**Client:** The target is 23S rRNA (Guanosine(2251)-2'-O)-methyltransferase RlmB: MQDGVLCYNRGMKTNDIVYGVHAVTEALLANTGNKLYLQEDLRGKNLEKVKELATEKKVSISWTSKKSLSEMTEGAVHQGFVLRVSEFAYSELDHILAKTRQEENPLLLILDGLTDPHNLGSILRTADATNVSGVIIPKHRAVGVTPVVAKTATGAIEHVPIARVTNLSQTLDKLKDEGFWTFGTDMNGTPCHKWNTKGKSPSSSEMKEKASLATSKNRLMR

The starting nanobody is: QVQLQESGGGLVQAGGSLRLSCAASGSTFEIVIMGWYRQAPGKLRELVAAINIDGDTYYADSVKGRFTISRDNAKNTVYLQMNSLKAEDTAVYYCNALVLDRLRRYQYWGQGTQVTVSS

Predicted complex (target, then binder):
């Protein structure tokens, strides 16, 4: 049985969904849309503009109930516009971990709460330039690899494996079990070791966009 | 560039103790992990103990309960207190430091210090 082939030979069965008029329009303009889902009772100028653009870009349209769109977006405000983008294939976390076992100095970057596609793209470019072993982002409440991210990353998404996970806390625990140390950083990768040294509790607003690094305690350079 | 200087090795009878020190000099930026490896003749280098910038420690199973790693961040120095030493602890002990600079990883090794445990 060739299950890997049926999963599109990209090593991961992932189709990002973008939603809302603006994000859908941007993805269509970037030629990254796979399938457009429009709410059956949708009306207005935005609908006509998006339909015309999808037709021009040869993206198929499926007319879909409001309930189904809400299920696809897990309750997010979609405005009746949902686009499946499938140009980018995310890596499975276990595949990234297997890769790190072959590396002398693995480093994983975990991003929490990052929503700006330009910031994600810039971080990916830096990760590529520094040979980061993989980048882990949450599936929810965070930007994924969108056309804007791909453009900003300037080719880094072809070299840096990127995984989406549903639970960052569980993922950090899994990394520790795999022999990684994890520690908090700012978005530039600078350790935040002084964050708790004086017994102060950080506010949630001070930690909205956080990063963590994971490096193997068993695989320092020989 | 970071330079690592080990000290404290030597000859000791089984059951005895030694304290290894490793001082880092040069670039002081962001040493995030320091640790000790050892290598006996004909064997692969193995991680013995490590400590990260947050004070979290790791110990190989063979040394748990006998060895204690600690770090003085003001001096960029790591210590390995080795108690209840056994003949199988005989090896060259190497200090290692991992430095991060904006996701760039730099690893540095000391020259090693010999620890010999006699029966």
């Amino acid at each position: 049985m060739q299950d890997g082939v049926l999963c599109y030979n990209r090593g991961m069965k992932t189709n990002d969904i973008v939603y809302g008029v603006h994000a859908v329009t941007e993805a269509l303009l970037a030629n990254t849309g796979n399938k457009l889902y429009l709410q059956e009772d949708l009306r207005g100028k935005n609908l006509e503009k998006v339909k015309e653009l999808a037709t021009e870009k040869k993206v198929s349209i499926s007319w879909t109930s409001k309930k189904s769109l809400s299920e696809m977006t897990e309750g997010a405000v979609h405005q009746g516009f949902v686009l499946r983008v499938s140009e980018f294939a995310y890596s499975e976390l276990d595949h990234i971990l297997a890769k790190t076992r072959q590396e002398e100095n693995p480093l994983l970057l975990i991003l929490d709460g990052l929503t700006d596609p330009h910031n994600l793209g810039s971080i990916l470019r830096t990760a590529d330039a520094t040979n980061v072993s993989g980048v882990i982002i949450p599936k929810h409440r965070a930007v994924g690899v969108t056309p804007v991210v791909a453009k900003t990353a300037t080719g880094a998404i072809e070299h840096v494996p990127i995984a989406r996970v549903t639970n960052l806390s569980q993922t950090l625990d899994k990394l520790k079990d795999e022999g990684f140390w994890t520690f908090g950083t700012d978005m530039n990768g600078t350790p935040c070791h002084k964050w708790n040294t004086k017994g102060k509790s950080p506010s949630s607003s001070e930690m909205k966009e956080k990063a963590s690094l994971a490096t193997s305690k068993n695989r320092l350079m020989r | 560039q970071v330079q690592l200087q080990e000290s404290g090795g030597g000859l000791v009878q089984a059951g005895g103790s030694l304290r290894l020190s490793c001082a880092a000099s040069g670039s002081t930026f962001e040493i995030v992990i320091m640790g000790w490896y050892r290598q006996a003749p004909g064997k692969l280098r193995e991680l013995v103990a490590a400590i990260n910038i947050d004070g979290d420690t790791y110990y190989a199973d063979s040394v748990k309960g006998r060895f204690t790693i600690s770090r003085d961040n003001a001096k960029n120095t790591v210590y390995l207190q080795m108690n209840s030493l056994k003949a199988e602890d005989t090896a060259v002990y190497y200090c290692n430091a991992l430095v991060l600079d904006r996701l760039r990883r730099y690893q540095y090794w000391g020259q090693g210090t010999q620890v010999t445990v006699s029966s």

**Consultant:** All structures and binding outcomes here are computed, not measured.

**Client:** Numbering sequentially along each chain, what does arginine in place of the binder's Leu103 do?

**Consultant:** Predicted affinity is far lower. This CDR3 leucine rests against the target's Thr130, Val132 and Leu213, a largely nonpolar patch that probably suits a charged side chain poorly. The variant cannot be placed reliably, and the starting design remains the baseline.

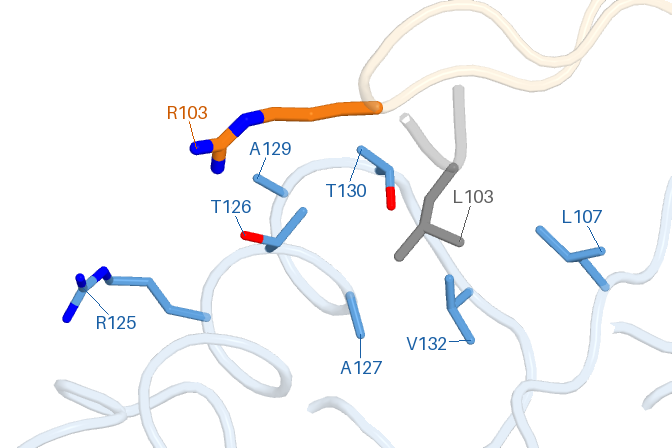
Arginine (orange) in place of Leu103 (gray), overlaid on the earlier pose near target Thr130 and Val132 (blue). Each close-up shows one of several predicted models, with close polar atoms joined by dashes; a bond that most other predictions lack is treated as absent in the text.

**Client:** And isoleucine in place of Ala50, in CDR2?

**Consultant:** It is about level by the score, so alanine stays. Both residues touch target Trp181. Isoleucine also reaches target Lys217, and binder Ile33 gains target Phe183, without evident benefit.

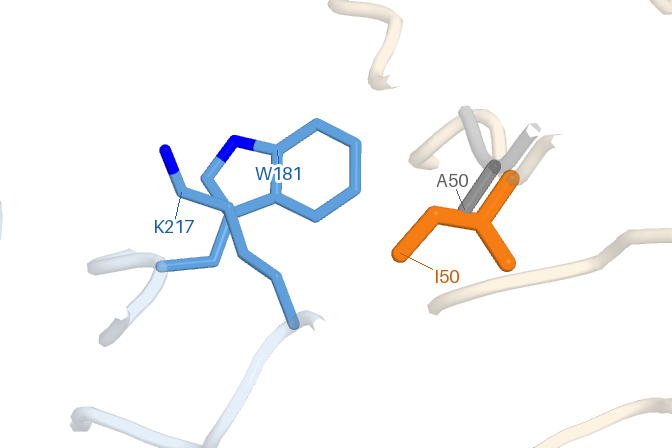
Isoleucine in place of Ala50, beside target Trp181 and Lys217.

**Client:** What about phenylalanine in place of Tyr58, serine in place of Asn96, isoleucine in place of Leu100 and asparagine in place of Leu103?

**Consultant:** That variant underperforms in silico and is dropped. In the baseline, Tyr58 meets target Trp181 and Lys217, and Leu100 meets target Phe183. The new contacts are uncertain; a polar residue at 103 may hurt, but its effect isn't isolated.

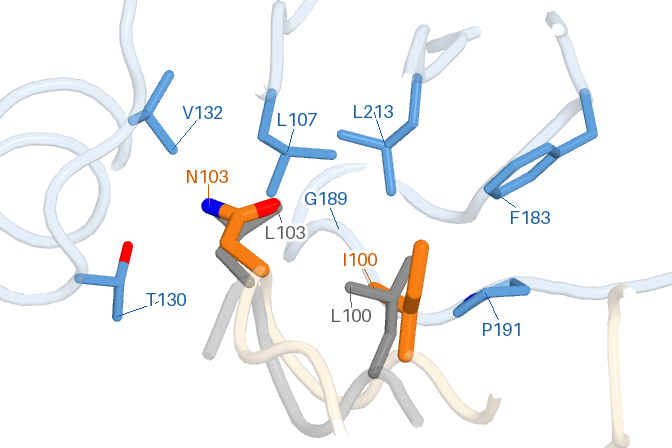
Asparagine in place of Leu103 and isoleucine in place of Leu100, with target Val132 and Phe183.

**Client:** Leucine in place of Ile33, lysine in place of Asp54, serine in place of Asn96 and threonine in place of Leu103?

**Consultant:** This is inferior by the score, so the baseline stands. No dependable binding geometry emerges. Threonine may cover leucine's patch less well, though disturbing CDR1's Ile33 against target Trp181 could also matter.

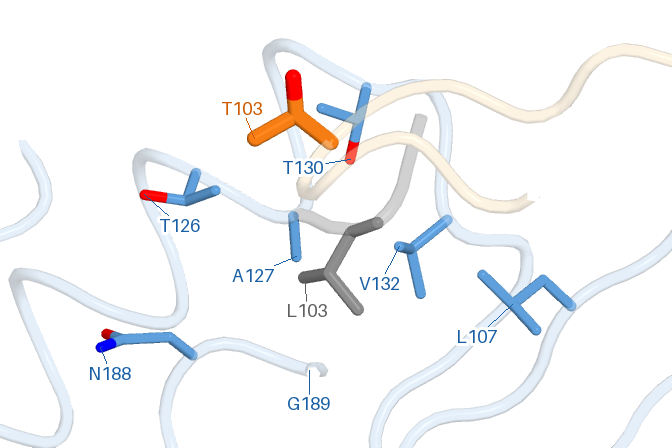
Threonine in place of Leu103, overlaid on the earlier pose near target Thr130 and Val132.

**Client:** How about alanine in place of Asp54, glycine in place of Arg102 and aspartate in place of Gln107?

**Consultant:** Predicted affinity is higher, making this the baseline. Gln107, in CDR3, touches target Leu220 and hydrogen-bonds to the Met221 backbone. In a shifted pose, aspartate instead forms a salt bridge with target Lys217 and a hydrogen bond to target Asn105. Framework residues Tyr37 and Arg45 gain bonds to the target backbone, while some packing elsewhere disappears. Positions 54 and 102 make little contact before or after. The charge pairing plausibly helps, but the mutations can't be separated.

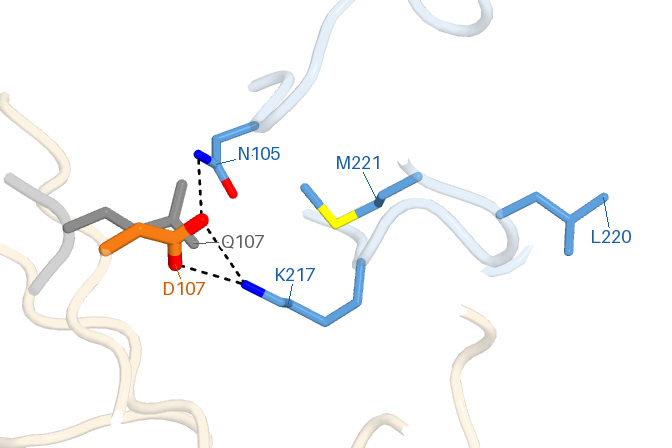
Aspartate in place of Gln107, with target Asn105, Lys217, Leu220 and Met221.

**Client:** And glutamine in place of Tyr58 alone?

**Consultant:** It outperforms the baseline in silico and is carried forward. The CDR2 tyrosine lies against target Trp181 and Arg219. Glutamine keeps the tryptophan contact and adds a hydrogen bond to the backbone of target Gly179, which may explain the gain.

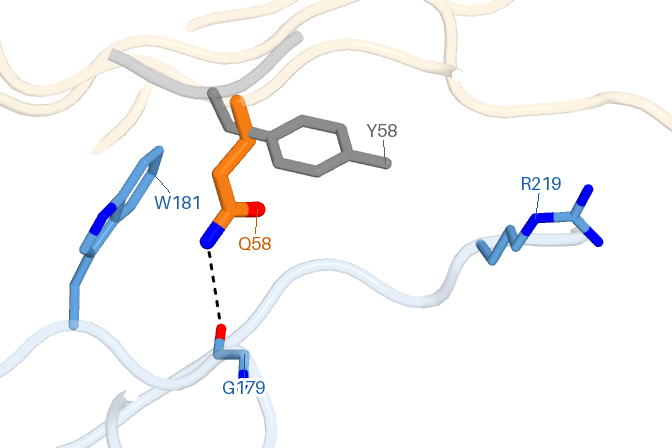
Glutamine in place of Tyr58, with target Gly179, Trp181 and Arg219.

**Client:** Within CDR3, what of tyrosine in place of both Leu100 and Gly102, glycine in place of Leu103 and glutamate in place of Asp107?

**Consultant:** The variant is far inferior by the score and is set aside. Leu103 now nestles among target Leu109, Thr126, Ala127, Thr130 and Val132. Glycine has no side chain to fill that space, a likely cost, although the variant's placement is unresolved.

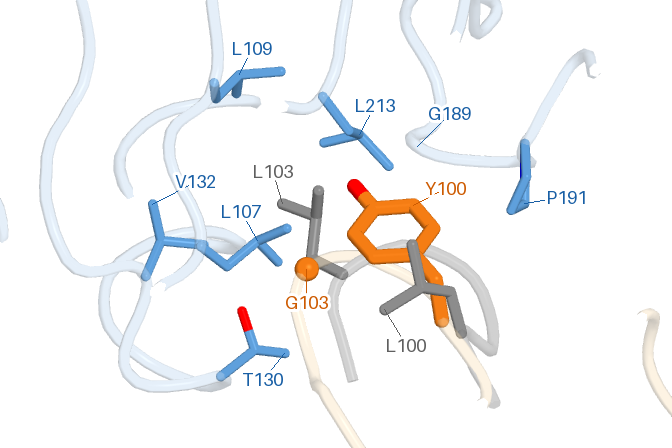
Glycine in place of Leu103 and tyrosine in place of Leu100, overlaid on the earlier pose near target Leu107 and Val132.

**Client:** Serine in place of Asn52, glycine in place of Arg104 and asparagine in place of Asp107?

**Consultant:** Predicted affinity is much lower, so none is kept. The pose moves, position 52 loses target Phe183, and position 104 loses target Thr130. Neutral asparagine cannot preserve the salt bridge to target Lys217. Any of these losses could contribute.

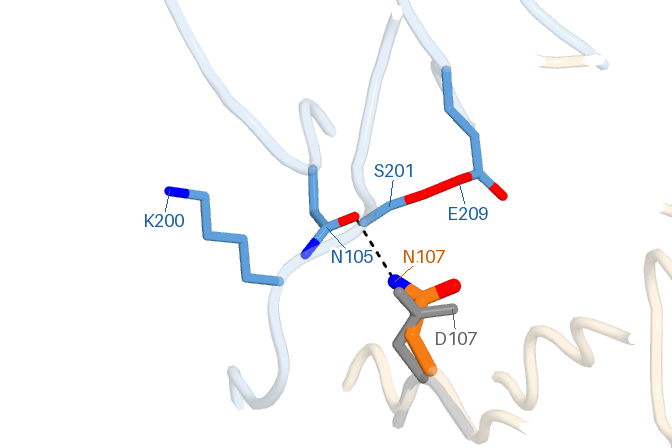
Asparagine in place of Asp107 near target Asn105, with the old binder overlaid on the new pose.

**Client:** What about phenylalanine in place of both Glu30 and Gln58, arginine in place of Leu98 and proline in place of Gly102?

**Consultant:** It underperforms heavily in silico, leaving the baseline unchanged. Phenylalanine cannot make Gln58's side-chain hydrogen bond, and arginine brings charge where Leu98 touches target Thr215. Without a trustworthy pose, these are only possible causes.

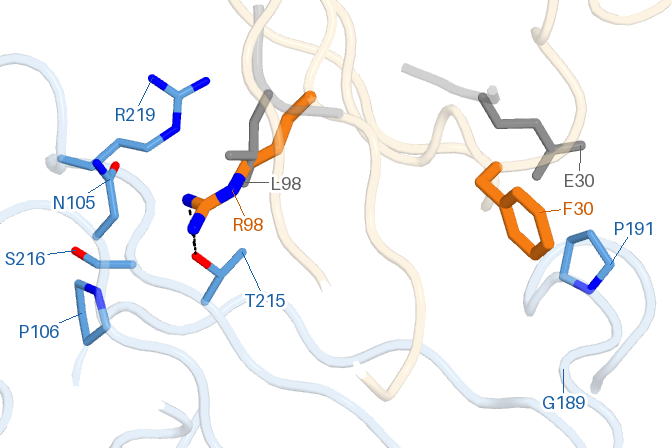
Arginine in place of Leu98 and phenylalanine in place of Glu30, with target Pro191 and Thr215.

**Client:** Aspartate in place of Ala54, phenylalanine in place of Leu100 and glutamine in place of Arg105?

**Consultant:** By the score this is far inferior, and it isn't adopted. Phenylalanine extends beyond target Leu107 to Phe183, Pro191 and Leu213, and aspartate touches target His193. Glutamine gives up arginine's bonds to the target backbone at Thr130 and Asn131, keeps Asn105 and gains Thr215. Binder Tyr37 also loses a hydrogen bond. These mixed changes don't readily explain so large a drop.

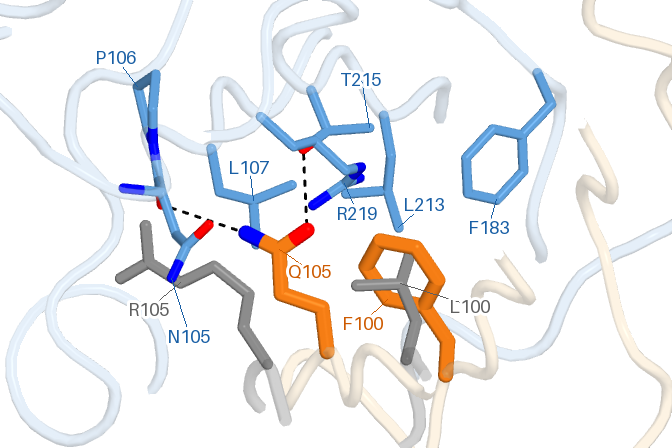
Glutamine in place of Arg105 and phenylalanine in place of Leu100, with target Asn105, Phe183 and Thr215.

**Client:** And valine in place of Ile33, asparagine in place of Gln58, phenylalanine in place of Leu100 and glutamine in place of Arg105?

**Consultant:** This variant is superior by the score and becomes the baseline. The pose shifts, with Phe100 against target Leu107, Phe183, Leu213 and Thr215, and Gln105 bonding to target Asn105, Thr215 and Arg219. Val33 retains target Trp181 and Phe183, while Asn58 loses the Gly179 bond and touches target Trp181 and Lys217. Binder Asp107 now pairs with target Arg219. Since Phe100 and Gln105 also occur in the previous variant, the accompanying mutations apparently decide the result.

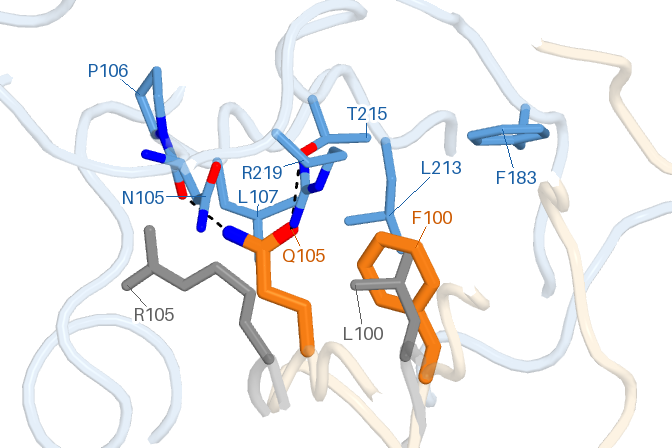
Glutamine in place of Arg105 and phenylalanine in place of Leu100, with target Leu107, Leu213 and Arg219.

**Client:** How about glutamate in place of Leu103, alanine in place of Gln105 and lysine in place of Asp107?

**Consultant:** Predicted affinity is far lower, and the baseline holds. No clear pose emerges, but the chemistry suggests trouble: charge in a nonpolar pocket, lost glutamine hydrogen bonds, and a positive lysine facing target Arg219.

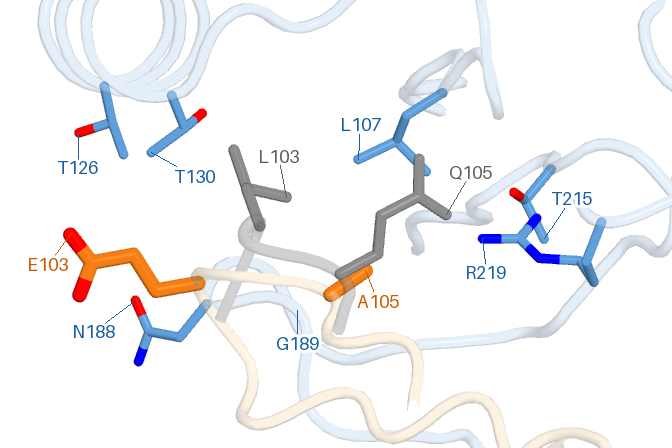
Glutamate in place of Leu103 and alanine in place of Gln105, overlaid on the earlier pose near target Thr130 and Arg219.

**Client:** Threonine in place of Val32, phenylalanine in place of Thr57 and aspartate in place of Asn96?

**Consultant:** In silico it underperforms by a wide margin and is discarded. In CDR1, Val32 contacts target Phe183 and Pro191; the more polar threonine keeps only Phe183. Binder Glu30 loses its bond to target His193, and position 57 stays peripheral. Position 96 trades contact with target Arg219 for a salt bridge to Lys217, which apparently doesn't compensate.

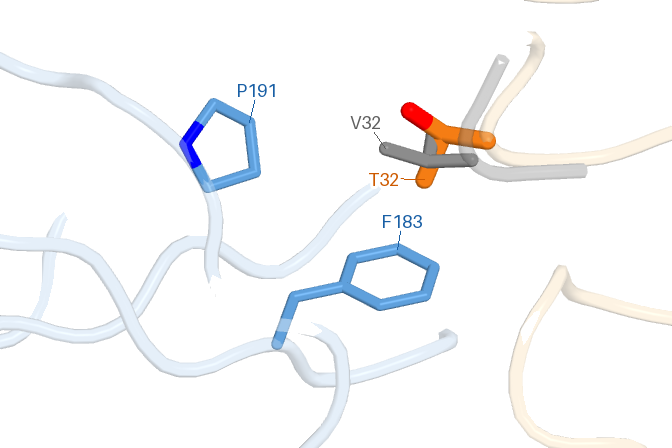
Threonine in place of Val32, beside target Phe183 and Pro191.

**Client:** Lysine in place of Gly102, proline in place of Leu103 and glutamate in place of Asp107?

**Consultant:** It is much inferior by the score and isn't retained. Its contacts can't be assigned. Proline may distort CDR3 and vacate leucine's pocket, while the longer glutamate may fit target Arg219 less well.

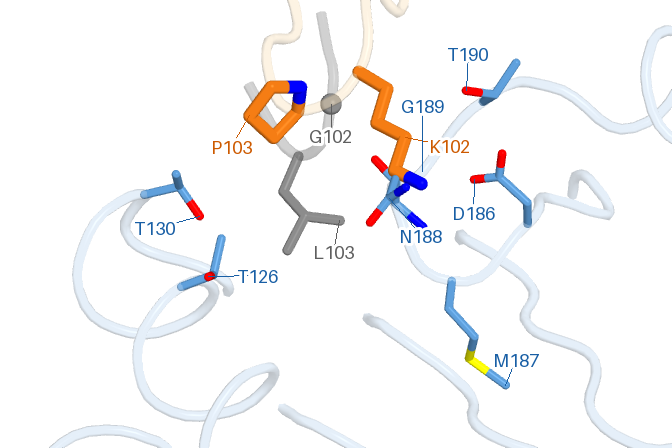
Proline in place of Leu103 and lysine in place of Gly102, overlaid on the earlier pose near target Thr130 and Asn188.

**Client:** What of glycine in place of Leu98, tyrosine in place of both Phe100 and Gln105, and serine in place of Asp107?

**Consultant:** Predicted affinity is sharply lower, so the baseline stays. Leu98, Gln105 and Asp107 all engage target Arg219, and replacing them together probably dismantles that cluster, though the new arrangement is uncertain.

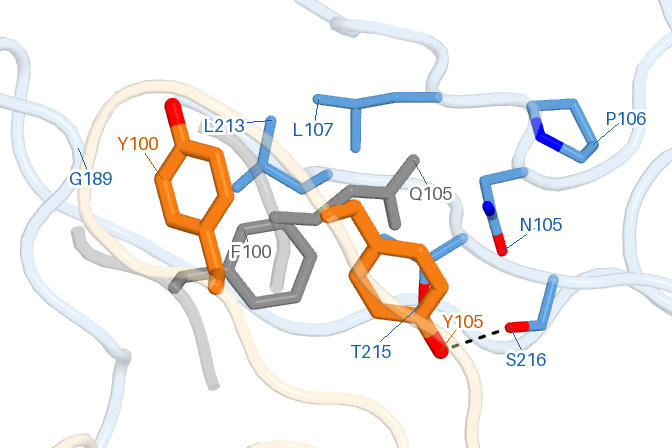
Tyrosine in place of both Gln105 and Phe100, with target Asn105, Leu107 and Thr215.

**Client:** Which design is best overall?

**Consultant:** The one carrying Val33, Ala54, Asn58, Phe100, Gly102, Gln105 and Asp107, with a confidently modelled interface and far higher predicted affinity than the start: QVQLQESGGGLVQAGGSLRLSCAASGSTFEIVVMGWYRQAPGKLRELVAAINIAGDTNYADSVKGRFTISRDNAKNTVYLQMNSLKAEDTAVYYCNALVFDGLRQYDYWGQGTQVTVSS

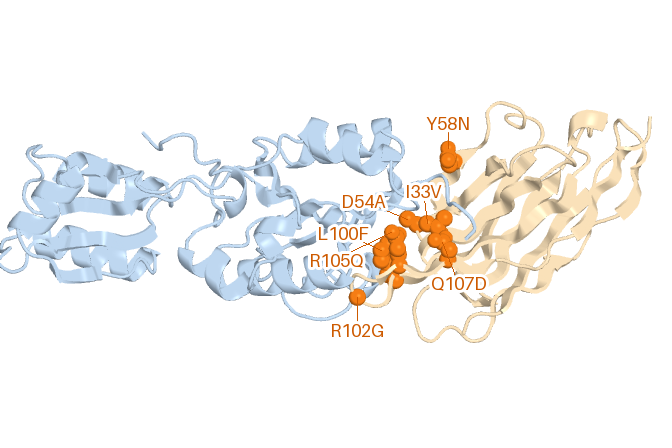
The final complex, with target pale blue, binder pale orange and side chains differing from the start as orange spheres.

**Client:** What does this target want from a binder?

**Consultant:** The predictions favor nonpolar CDR3 anchors: Leu103 in the pocket around target Thr130 and Val132, and Phe100 against target Leu107 and Phe183, given suitable accompanying mutations. Small hydrophobic residues at 32 and 33 cover target Trp181, Phe183 and Pro191, with an amide at 58 alongside. Around target Arg219, they favor hydrogen bonds from Gln105 and Tyr37 and a negative charge from Asp107.

They disfavor replacing Leu103, most directly with arginine. Variants that lose Asp107 or make position 32 polar also fare poorly, although that evidence comes only from combined mutations.